A helical surface crowded with charges of both signs poses a chemical problem: a binder must compensate for the water it strips from those charges while also fitting the nonpolar groups between them. Here that surface belonged to bacterial rubrerythrin, and the binder was an antibody Fv.

Target: MALEMDFSRLDGQDALDIAIVIEDEAQVAYEHLADWVAGDGNTEAAEFFKRMAVREKRHKEEITARRAELFGDSPPRYDDAAPWEAEVPDYEALGRKVSLEEAFNVAMGAETRAHDFYAGALEYIEEPKIAELFDWLRKAELEHQRMLTEEMEQHLG

Starting design: VH: QVQLVQSGSELKKPGASVKVSCKASGYLSDDDVINWVRQAPGQGLEWMGWIEVDDGYPTYAQGFTGRFVFSLDTSVSTAYLQISSLKAEDTAVYYCARSGDPDVFDDESDDYFAVWGQGTTVTVSS VL: DIQMTQSPSTLSASVGDRVTITCRASQSISNWLAWYQQKPGKAPKLLIYKASSLQSGVPSRFSGSGSGTEFTLTISSLQPDDFATYYCQQDYISPYTFGQGTKLEIK

Predicted complex (target, then binder):
Amino acid sequence: MALEMDFSRLDGQDALDIAIVIEDEAQVAYEHLADWVAGDGNTEAAEFFKRMAVREKRHKEEITARRAELFGDSPPRYDDAAPWEAEVPDYEALGRKVSLEEAFNVAMGAETRAHDFYAGALEYIEEPKIAELFDWLRKAELEHQRMLTEEMEQHLG
Amino acid sequence: QVQLVQSGSELKKPGASVKVSCKASGYLSDDDVINWVRQAPGQGLEWMGWIEVDDGYPTYAQGFTGRFVFSLDTSVSTAYLQISSLKAEDTAVYYCARSGDPDVFDDESDDYFAVWGQGTTVTVSS
Amino acid sequence: DIQMTQSPSTLSASVGDRVTITCRASQSISNWLAWYQQKPGKAPKLLIYKASSLQSGVPSRFSGSGSGTEFTLTISSLQPDDFATYYCQQDYISPYTFGQGTKLEIK
Repeated sequence: MALEMDFSRLDGQDALDIAIVIEDEAQVAYEHLADWVAGDGNTEAAEFFKRMAVREKRHKEEITARRAELFGDSPPRYDDAAPWEAEVPDYEALGRKVSLEEAFNVAMGAETRAHDFYAGALEYIEEPKIAELFDWLRKAELEHQRMLTEEMEQHLG
Repeated sequence: QVQLVQSGSELKKPGASVKVSCKASGYLSDDDVINWVRQAPGQGLEWMGWIEVDDGYPTYAQGFTGRFVFSLDTSVSTAYLQISSLKAEDTAVYYCARSGDPDVFDDESDDYFAVWGQGTTVTVSS
Repeated sequence: DIQMTQSPSTLSASVGDRVTITCRASQSISNWLAWYQQKPGKAPKLLIYKASSLQSGVPSRFSGSGSGTEFTLTISSLQPDDFATYYCQQDYISPYTFGQGTKLEIK
């Protein structure tokens, strides 16, 4: 599923607010995936997903700090982040018993959506402090995709 | 400034193993990674991968996912490269280099390879 | 993997010359490119990071430019100390590949 956004209408505050939602949902997804695969006895995969959740939480904290620096307490203009939110996996459906392959595919989808948002937004962001942050996030999410690929190969062969 | 000091040159026979050390003169920050770079005689530089200081998670470039093992001992601020089942084509200078963790946004430090060890020559000869 | 191709492979120049070395990436790497100098028997030395930023302690005769797929390292007035091999490296996505190197020979 590809992320489809109109980046040409994106301003700096909205970009940061969407990014916070993306990273929060990635953190939550990894926490759920860790619990579900641990329930199937996949302890090493669970620990990997827990580490990834911590990494996404760190991203959210960095974006939140930059948002506060540039825009203070200015209220979000998107009360519901749905317009820029990627199509998010149905986490209740993931509450069913999840195969290890399904877990890694869900995680890869989340990383791909995050990367595509940051890469796409960079062409339209004028504020240098936001562009710098998004270029860093773009790279970090590509590294996460590579980590997932290598971890999948170790577990799924 | 952190300095990286590597162990001395090694002469080995095919089939043996070698363990190259890379000791930081200061502490290794949780925000750092240690990269390994190979340079065969008369050849260019080849990134082998890195190990993350915060959790010891290794990442290997393609071609280095078998006989090459990165490890870390934070109690002595030392990273290690172990090469098993040595082959003649493993003859090279092996460098370590410090950079920043890509998951850490760092306004104040370089994420590029500004700090290198002096290199360790490993020679594999019958 | 992103391939980094340097040209020329060998370059001969005289002291005082302006020298350029080109690095091409097989896909866009934005400005995530570094340049290194390596002298025989020594570790590489970082010269330029983020395509155009001069590393501390590096002489100002070195400069970098470019973005996307095409990058250049320029030495504005070649000095005898600049005899070395030069490498570019992309830091956009792992593996963080190097160019094959450009050997600069000073006549």

All structures and binding effects were computed, and none was measured. HC and LC mark the binder's heavy and light chains, and residues without a chain label are the target's. Numbering is sequential along each chain. Each step began from the template, the best design up to that point.

## Step 1: HC 102 and 105

The edits were HC proline 102 to methionine and HC phenylalanine 105 to serine. The proline's backbone had hydrogen-bonded to Trp136, and the phenylalanine had rested against Glu62, Glu132, Leu133 and Trp136. The variant was predicted to bind much more weakly and was dropped. It could not be placed reliably, but serine probably left the ring's space unfilled.

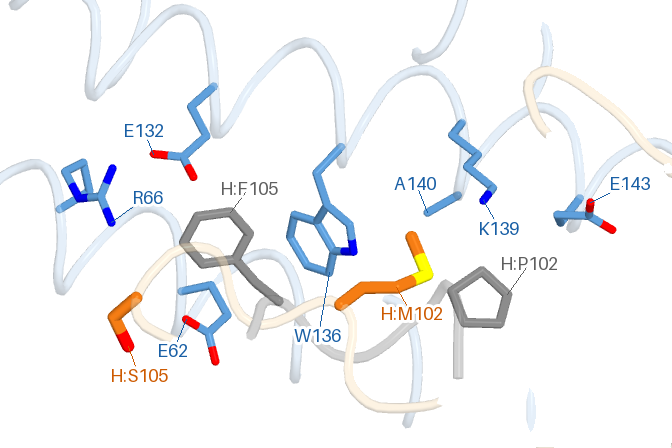
HC proline 102 to methionine and HC phenylalanine 105 to serine, overlaid on the template's pose, with old side chains gray, new ones orange, and target residues such as Trp136 blue. Throughout, dashed lines are the polar contacts of just the one model drawn; the text counts only contacts that most of the models share.

## Step 2: HC 104 and LC 94

This step changed HC valine 104 to alanine and LC serine 94 to asparagine. The valine had grazed Arg58 and Trp136, while the serine had hydrogen-bonded to Glu143 and Arg146. Predicted binding hardly moved, so the template stayed. Alanine remained peripheral, and asparagine lay against Arg146 without those bonds, suggesting that they were dispensable.

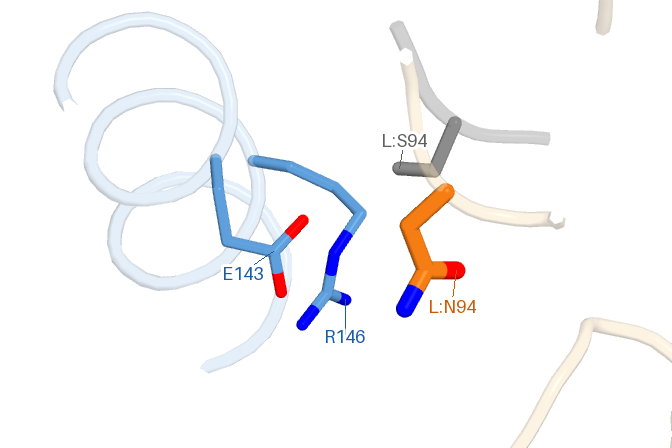
LC serine 94 to asparagine, beside Glu143 and Arg146.

## Step 3: HC 103 and 105

Next came HC aspartate 103 to histidine and HC phenylalanine 105 to isoleucine. The aspartate had formed a salt bridge with Arg55 and hydrogen bonds with His59 and His144; the phenylalanine had adjoined Trp136. The modelled interface deteriorated sharply, leaving no dependable pose. Losing a charge pair and a flat ring together probably unseated the loop.

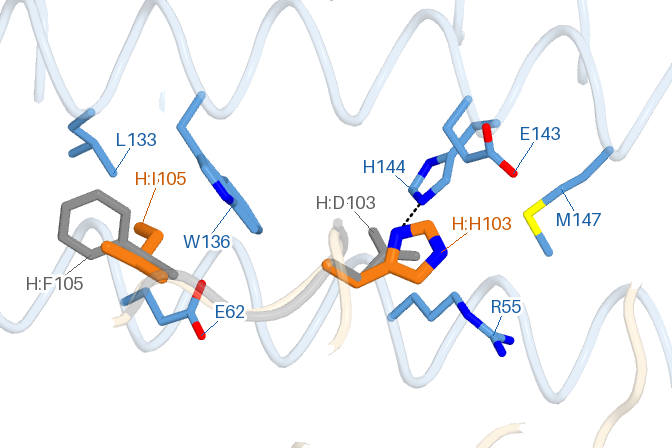
HC aspartate 103 to histidine and HC phenylalanine 105 to isoleucine, near Arg55, Trp136 and His144.

## Step 4: HC 57 and 103

HC tyrosine 57 to histidine accompanied HC aspartate 103 to phenylalanine. The tyrosine had touched Phe48, Arg51 and Met147 and hydrogen-bonded to Glu151; the aspartate had paired with Arg55. The result was expected to be a weaker binder. Histidine kept only Arg51, while phenylalanine met Arg55, Glu143, His144 and Met147. Added packing apparently could not repay the lost contacts.

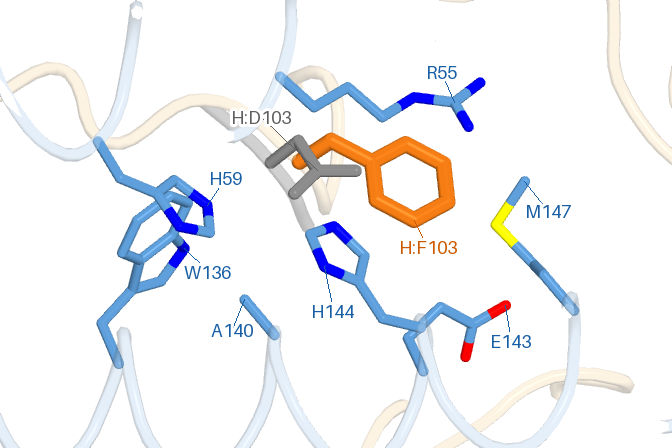
HC aspartate 103 to phenylalanine, among Arg55, His59 and His144.

## Step 5: HC 103 and 105

Changing HC aspartate 103 to glycine and HC phenylalanine 105 to tyrosine again altered the partners of Arg55 and Trp136. This was predicted to weaken binding greatly, and no trustworthy pose emerged. Glycine may have loosened the loop besides removing its carboxylate, so the tyrosine's effect remained unknown.

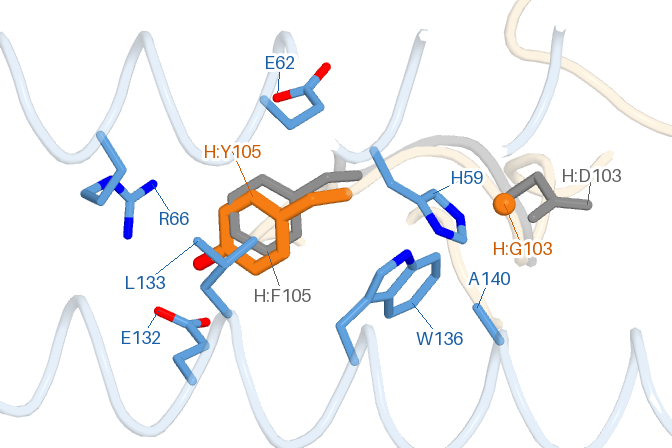
HC aspartate 103 to glycine and HC phenylalanine 105 to tyrosine, near His59, Glu62 and Trp136.

## Step 6: HC 106 and LC 30

The edits were HC aspartate 106 to threonine and LC serine 30 to tyrosine. The aspartate had lacked a steady partner, and the serine had only brushed Asp135. This design was predicted to bind more tightly and became the template. Tyrosine leaned on Arg138, while threonine stayed unengaged. Either the new packing or the reduced negative charge could have helped.

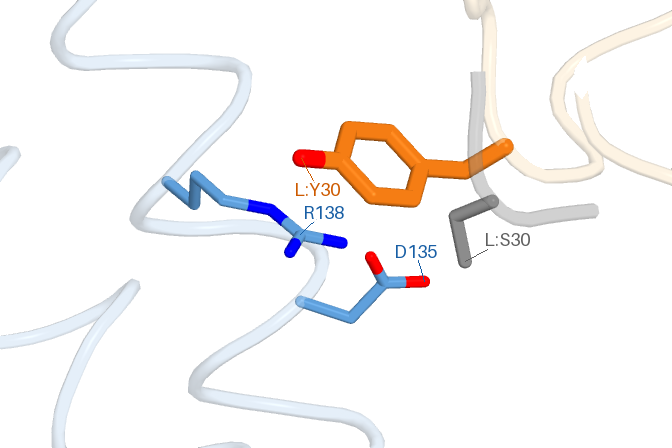
LC serine 30 to tyrosine, beside Asp135 and Arg138.

## Step 7: HC 107 and LC 30

HC aspartate 107 to tyrosine came with a reversal, LC tyrosine 30 to serine. In this template the aspartate had no lasting contact, and the tyrosine touched Arg138. The pair was expected to reduce affinity and was discarded. HC Tyr107 reached Arg66 and Glu132, but LC Ser30 made little contact and LC Lys50 lost its salt bridge to Asp135, perhaps outweighing that gain.

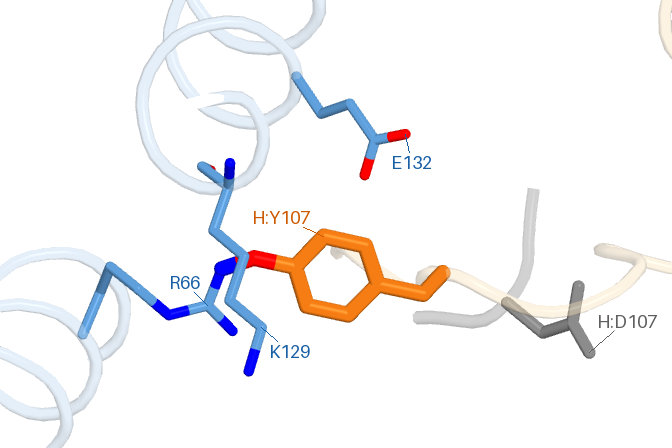
HC aspartate 107 to tyrosine, near Arg66, Lys129 and Glu132.

## Step 8: LC 50 and 92

This step changed LC lysine 50 to tyrosine and LC tyrosine 92 to histidine. The lysine had paired with Asp135, and the tyrosine had covered Lys139 and Leu142. A much weaker binder was expected. Its placement was uncertain, though losing both a salt bridge and some packing was a plausible cause.

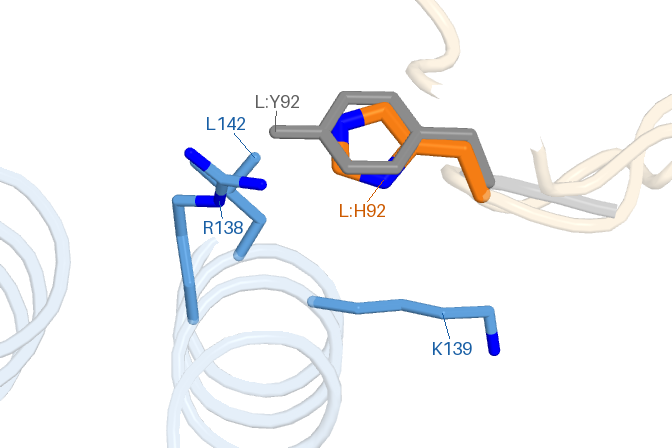
LC tyrosine 92 to histidine, overlaid on the template's pose near Lys139 and Leu142.

## Step 9: HC 57 and LC 91

HC tyrosine 57 to tryptophan joined LC aspartate 91 to tyrosine. The old tyrosine had hydrogen-bonded to Arg51 and lain against it, while the aspartate's backbone had bonded to Lys139. The modelled interface deteriorated severely, with no settled pose. Two bulkier side chains may have crowded the site.

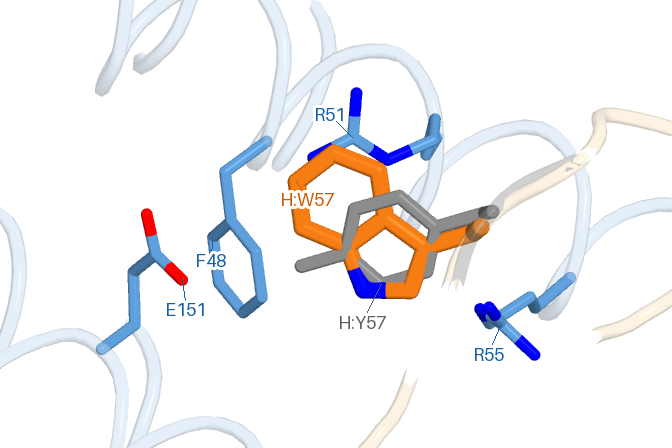
HC tyrosine 57 to tryptophan, overlaid on the template's pose near Phe48 and Arg51.

## Step 10: HC 105 and LC 30

Next were HC phenylalanine 105 to leucine and LC tyrosine 30 to tryptophan, replacing the rings at the Trp136 patch and Arg138. The variant was predicted to bind far more weakly. Tryptophan still met Arg138, but leucine held only Glu62 and Trp136, losing Glu132 and Leu133. Incomplete filling seemed the likelier cause, although neither edit was isolated.

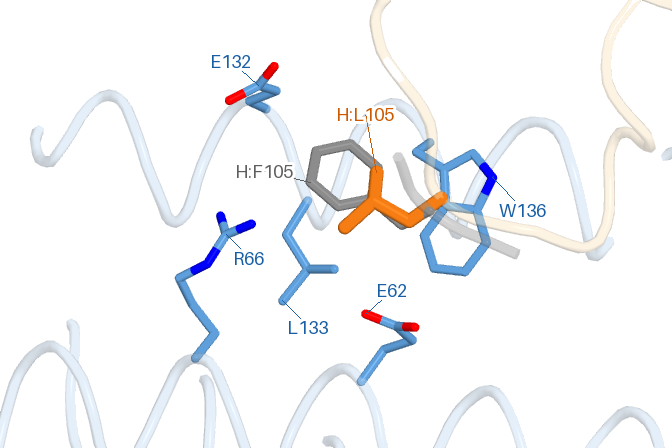
HC phenylalanine 105 to leucine, among Glu62, Glu132, Leu133 and Trp136.

## Step 11: HC 57 and 105

HC tyrosine 57 to valine and HC phenylalanine 105 to leucine replaced the rings against Arg51 and Trp136. They were expected to reduce affinity greatly. No reliable pose was found, but the smaller aliphatic groups presumably covered less surface.

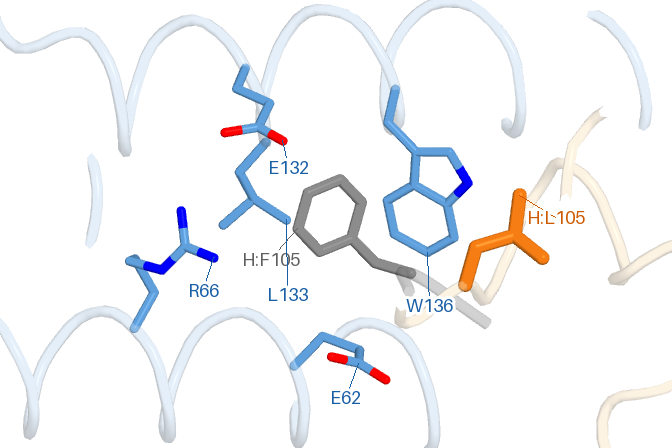
HC phenylalanine 105 to leucine, overlaid on the template's pose near Leu133 and Trp136.

## Step 12: HC 103 and 104

The edits were HC aspartate 103 to alanine and HC valine 104 to leucine. The aspartate had engaged Arg55, His59 and His144, whereas the valine had skimmed Arg58, Glu62 and Trp136. This was predicted to weaken binding. Alanine's backbone bonded to both histidines and leucine touched Arg55 and Arg58, but these probably could not replace the carboxylate. HC Asp54 and HC Asp101 also lost salt bridges to Arg58.

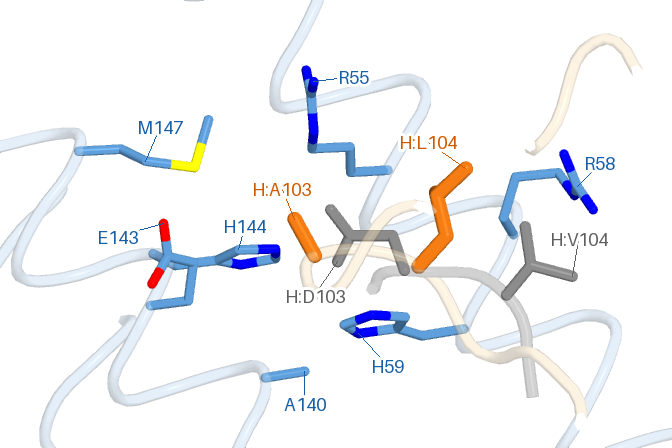
HC aspartate 103 to alanine and HC valine 104 to leucine, near Arg55, Arg58 and His59.

## Step 13: HC 57 and LC 50

HC tyrosine 57 to glutamate and LC lysine 50 to asparagine changed the partners of Arg51 and Asp135. The design was expected to be a far weaker binder and could not be positioned with confidence. A charge complementary to Arg51 apparently did not make up for the missing ring and lysine.

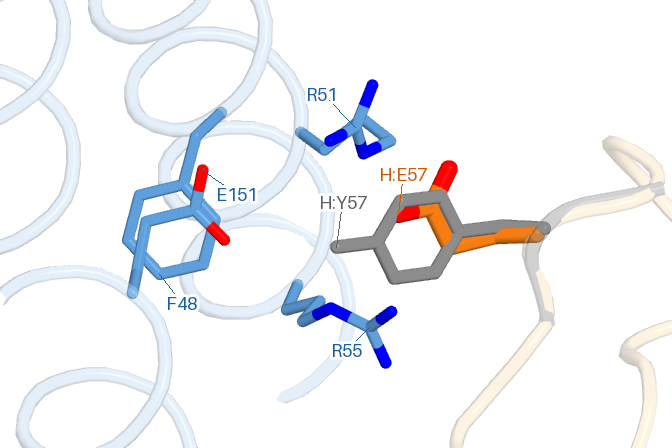
HC tyrosine 57 to glutamate, overlaid on the template's pose near Arg51 and Glu151.

## Step 14: HC 58 and 102

This step changed HC proline 58 to threonine and HC proline 102 to isoleucine. The first had no stable target contact, and the second had a backbone bond to Trp136. The modelled interface improved, and both edits entered the template. Isoleucine nestled against Glu143 and Met147. Threonine stayed clear of the target, but neighbouring HC Tyr57 regained Met147. Extra packing or freer backbones might explain the gain.

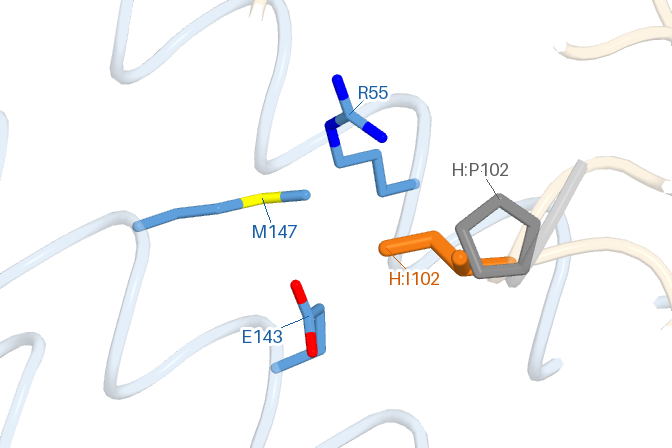
HC proline 102 to isoleucine, near Arg55, Glu143 and Met147.

## Step 15: HC 101 and 111

HC aspartate 101 to asparagine came with HC aspartate 111 to tyrosine. The former had a salt bridge to Arg58, and the latter scarcely reached Trp136. The edits were expected to enhance affinity and were kept. Tyrosine pressed against Trp136 and hydrogen-bonded to it, while asparagine merely grazed Arg55. The aromatic contact, or less repulsion within this acidic loop, probably outweighed the lost bridge.

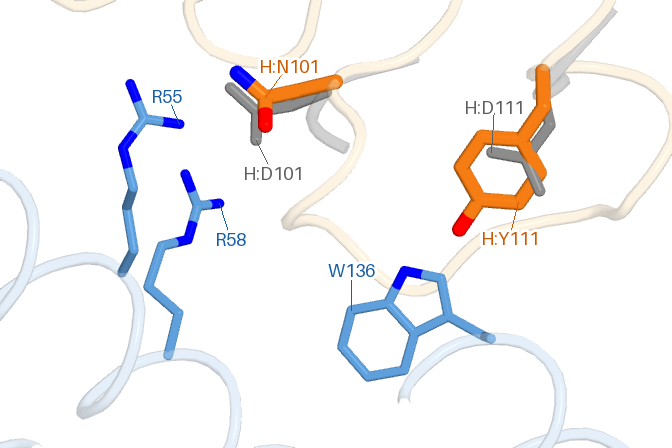
HC aspartate 101 to asparagine and HC aspartate 111 to tyrosine, with Arg55, Arg58 and Trp136.

## Step 16: HC 102 and LC 30

HC isoleucine 102 to proline and LC tyrosine 30 to serine restored two starting residues. The isoleucine had contacted Trp136 and Glu143, and the tyrosine Arg138. Predicted affinity was essentially unchanged, so the template stood. Proline kept both contacts and serine made none, but LC Tyr92 took over Arg138. This compensation suggested that neither replaced side chain was essential here.

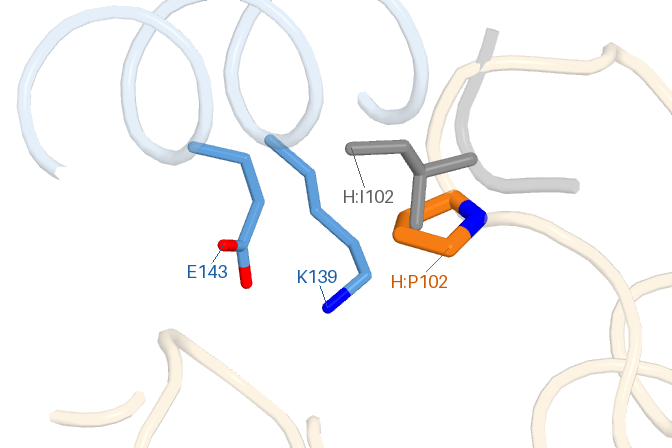
HC isoleucine 102 to proline, beside Lys139 and Glu143.

## What the predictions favored

The best design came from step 15 and was predicted to bind much more tightly than the start. It carried HC Thr58, HC Asn101, HC Ile102, HC Thr106, HC Tyr111 and LC Tyr30.

Final design: VH: QVQLVQSGSELKKPGASVKVSCKASGYLSDDDVINWVRQAPGQGLEWMGWIEVDDGYTTYAQGFTGRFVFSLDTSVSTAYLQISSLKAEDTAVYYCARSGNIDVFTDESDYYFAVWGQGTTVTVSS VL: DIQMTQSPSTLSASVGDRVTITCRASQSIYNWLAWYQQKPGKAPKLLIYKASSLQSGVPSRFSGSGSGTEFTLTISSLQPDDFATYYCQQDYISPYTFGQGTKLEIK

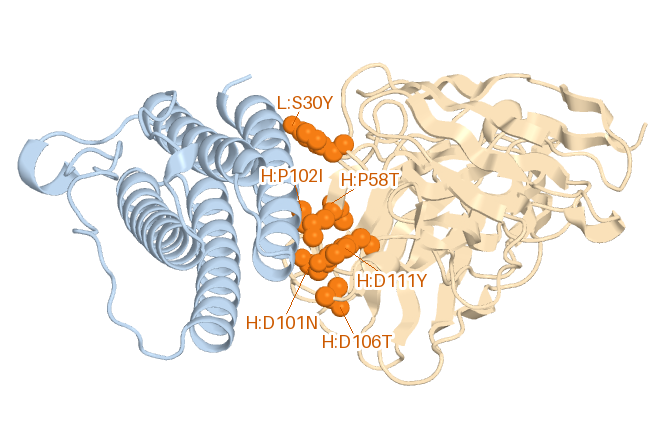
The final complex, with the target pale blue, the binder pale orange and the edited side chains as orange spheres.

Because edits came in pairs, each position's preference remained an inference. The predictions favored a small carboxylate at HC 103 for Arg55, His59 and His144, phenylalanine at HC 105 for the Leu133 and Trp136 patch, and tyrosine at HC 57 for Phe48, Arg51 and Met147. Around that core, HC Glu52 and HC Asp55 paired with Arg55, LC Lys50 supplied a positive charge for Asp135, and LC aromatic residues flanked Lys139.

Predicted gains came with trading some HC loop aspartates and prolines for other neutral residues and adding packing nearby, as with tyrosine at HC 111. The predictions disfavored removing the charge at HC 103 or LC 50 and resizing the rings at HC 57 or HC 105, even when the replacement looked conservative.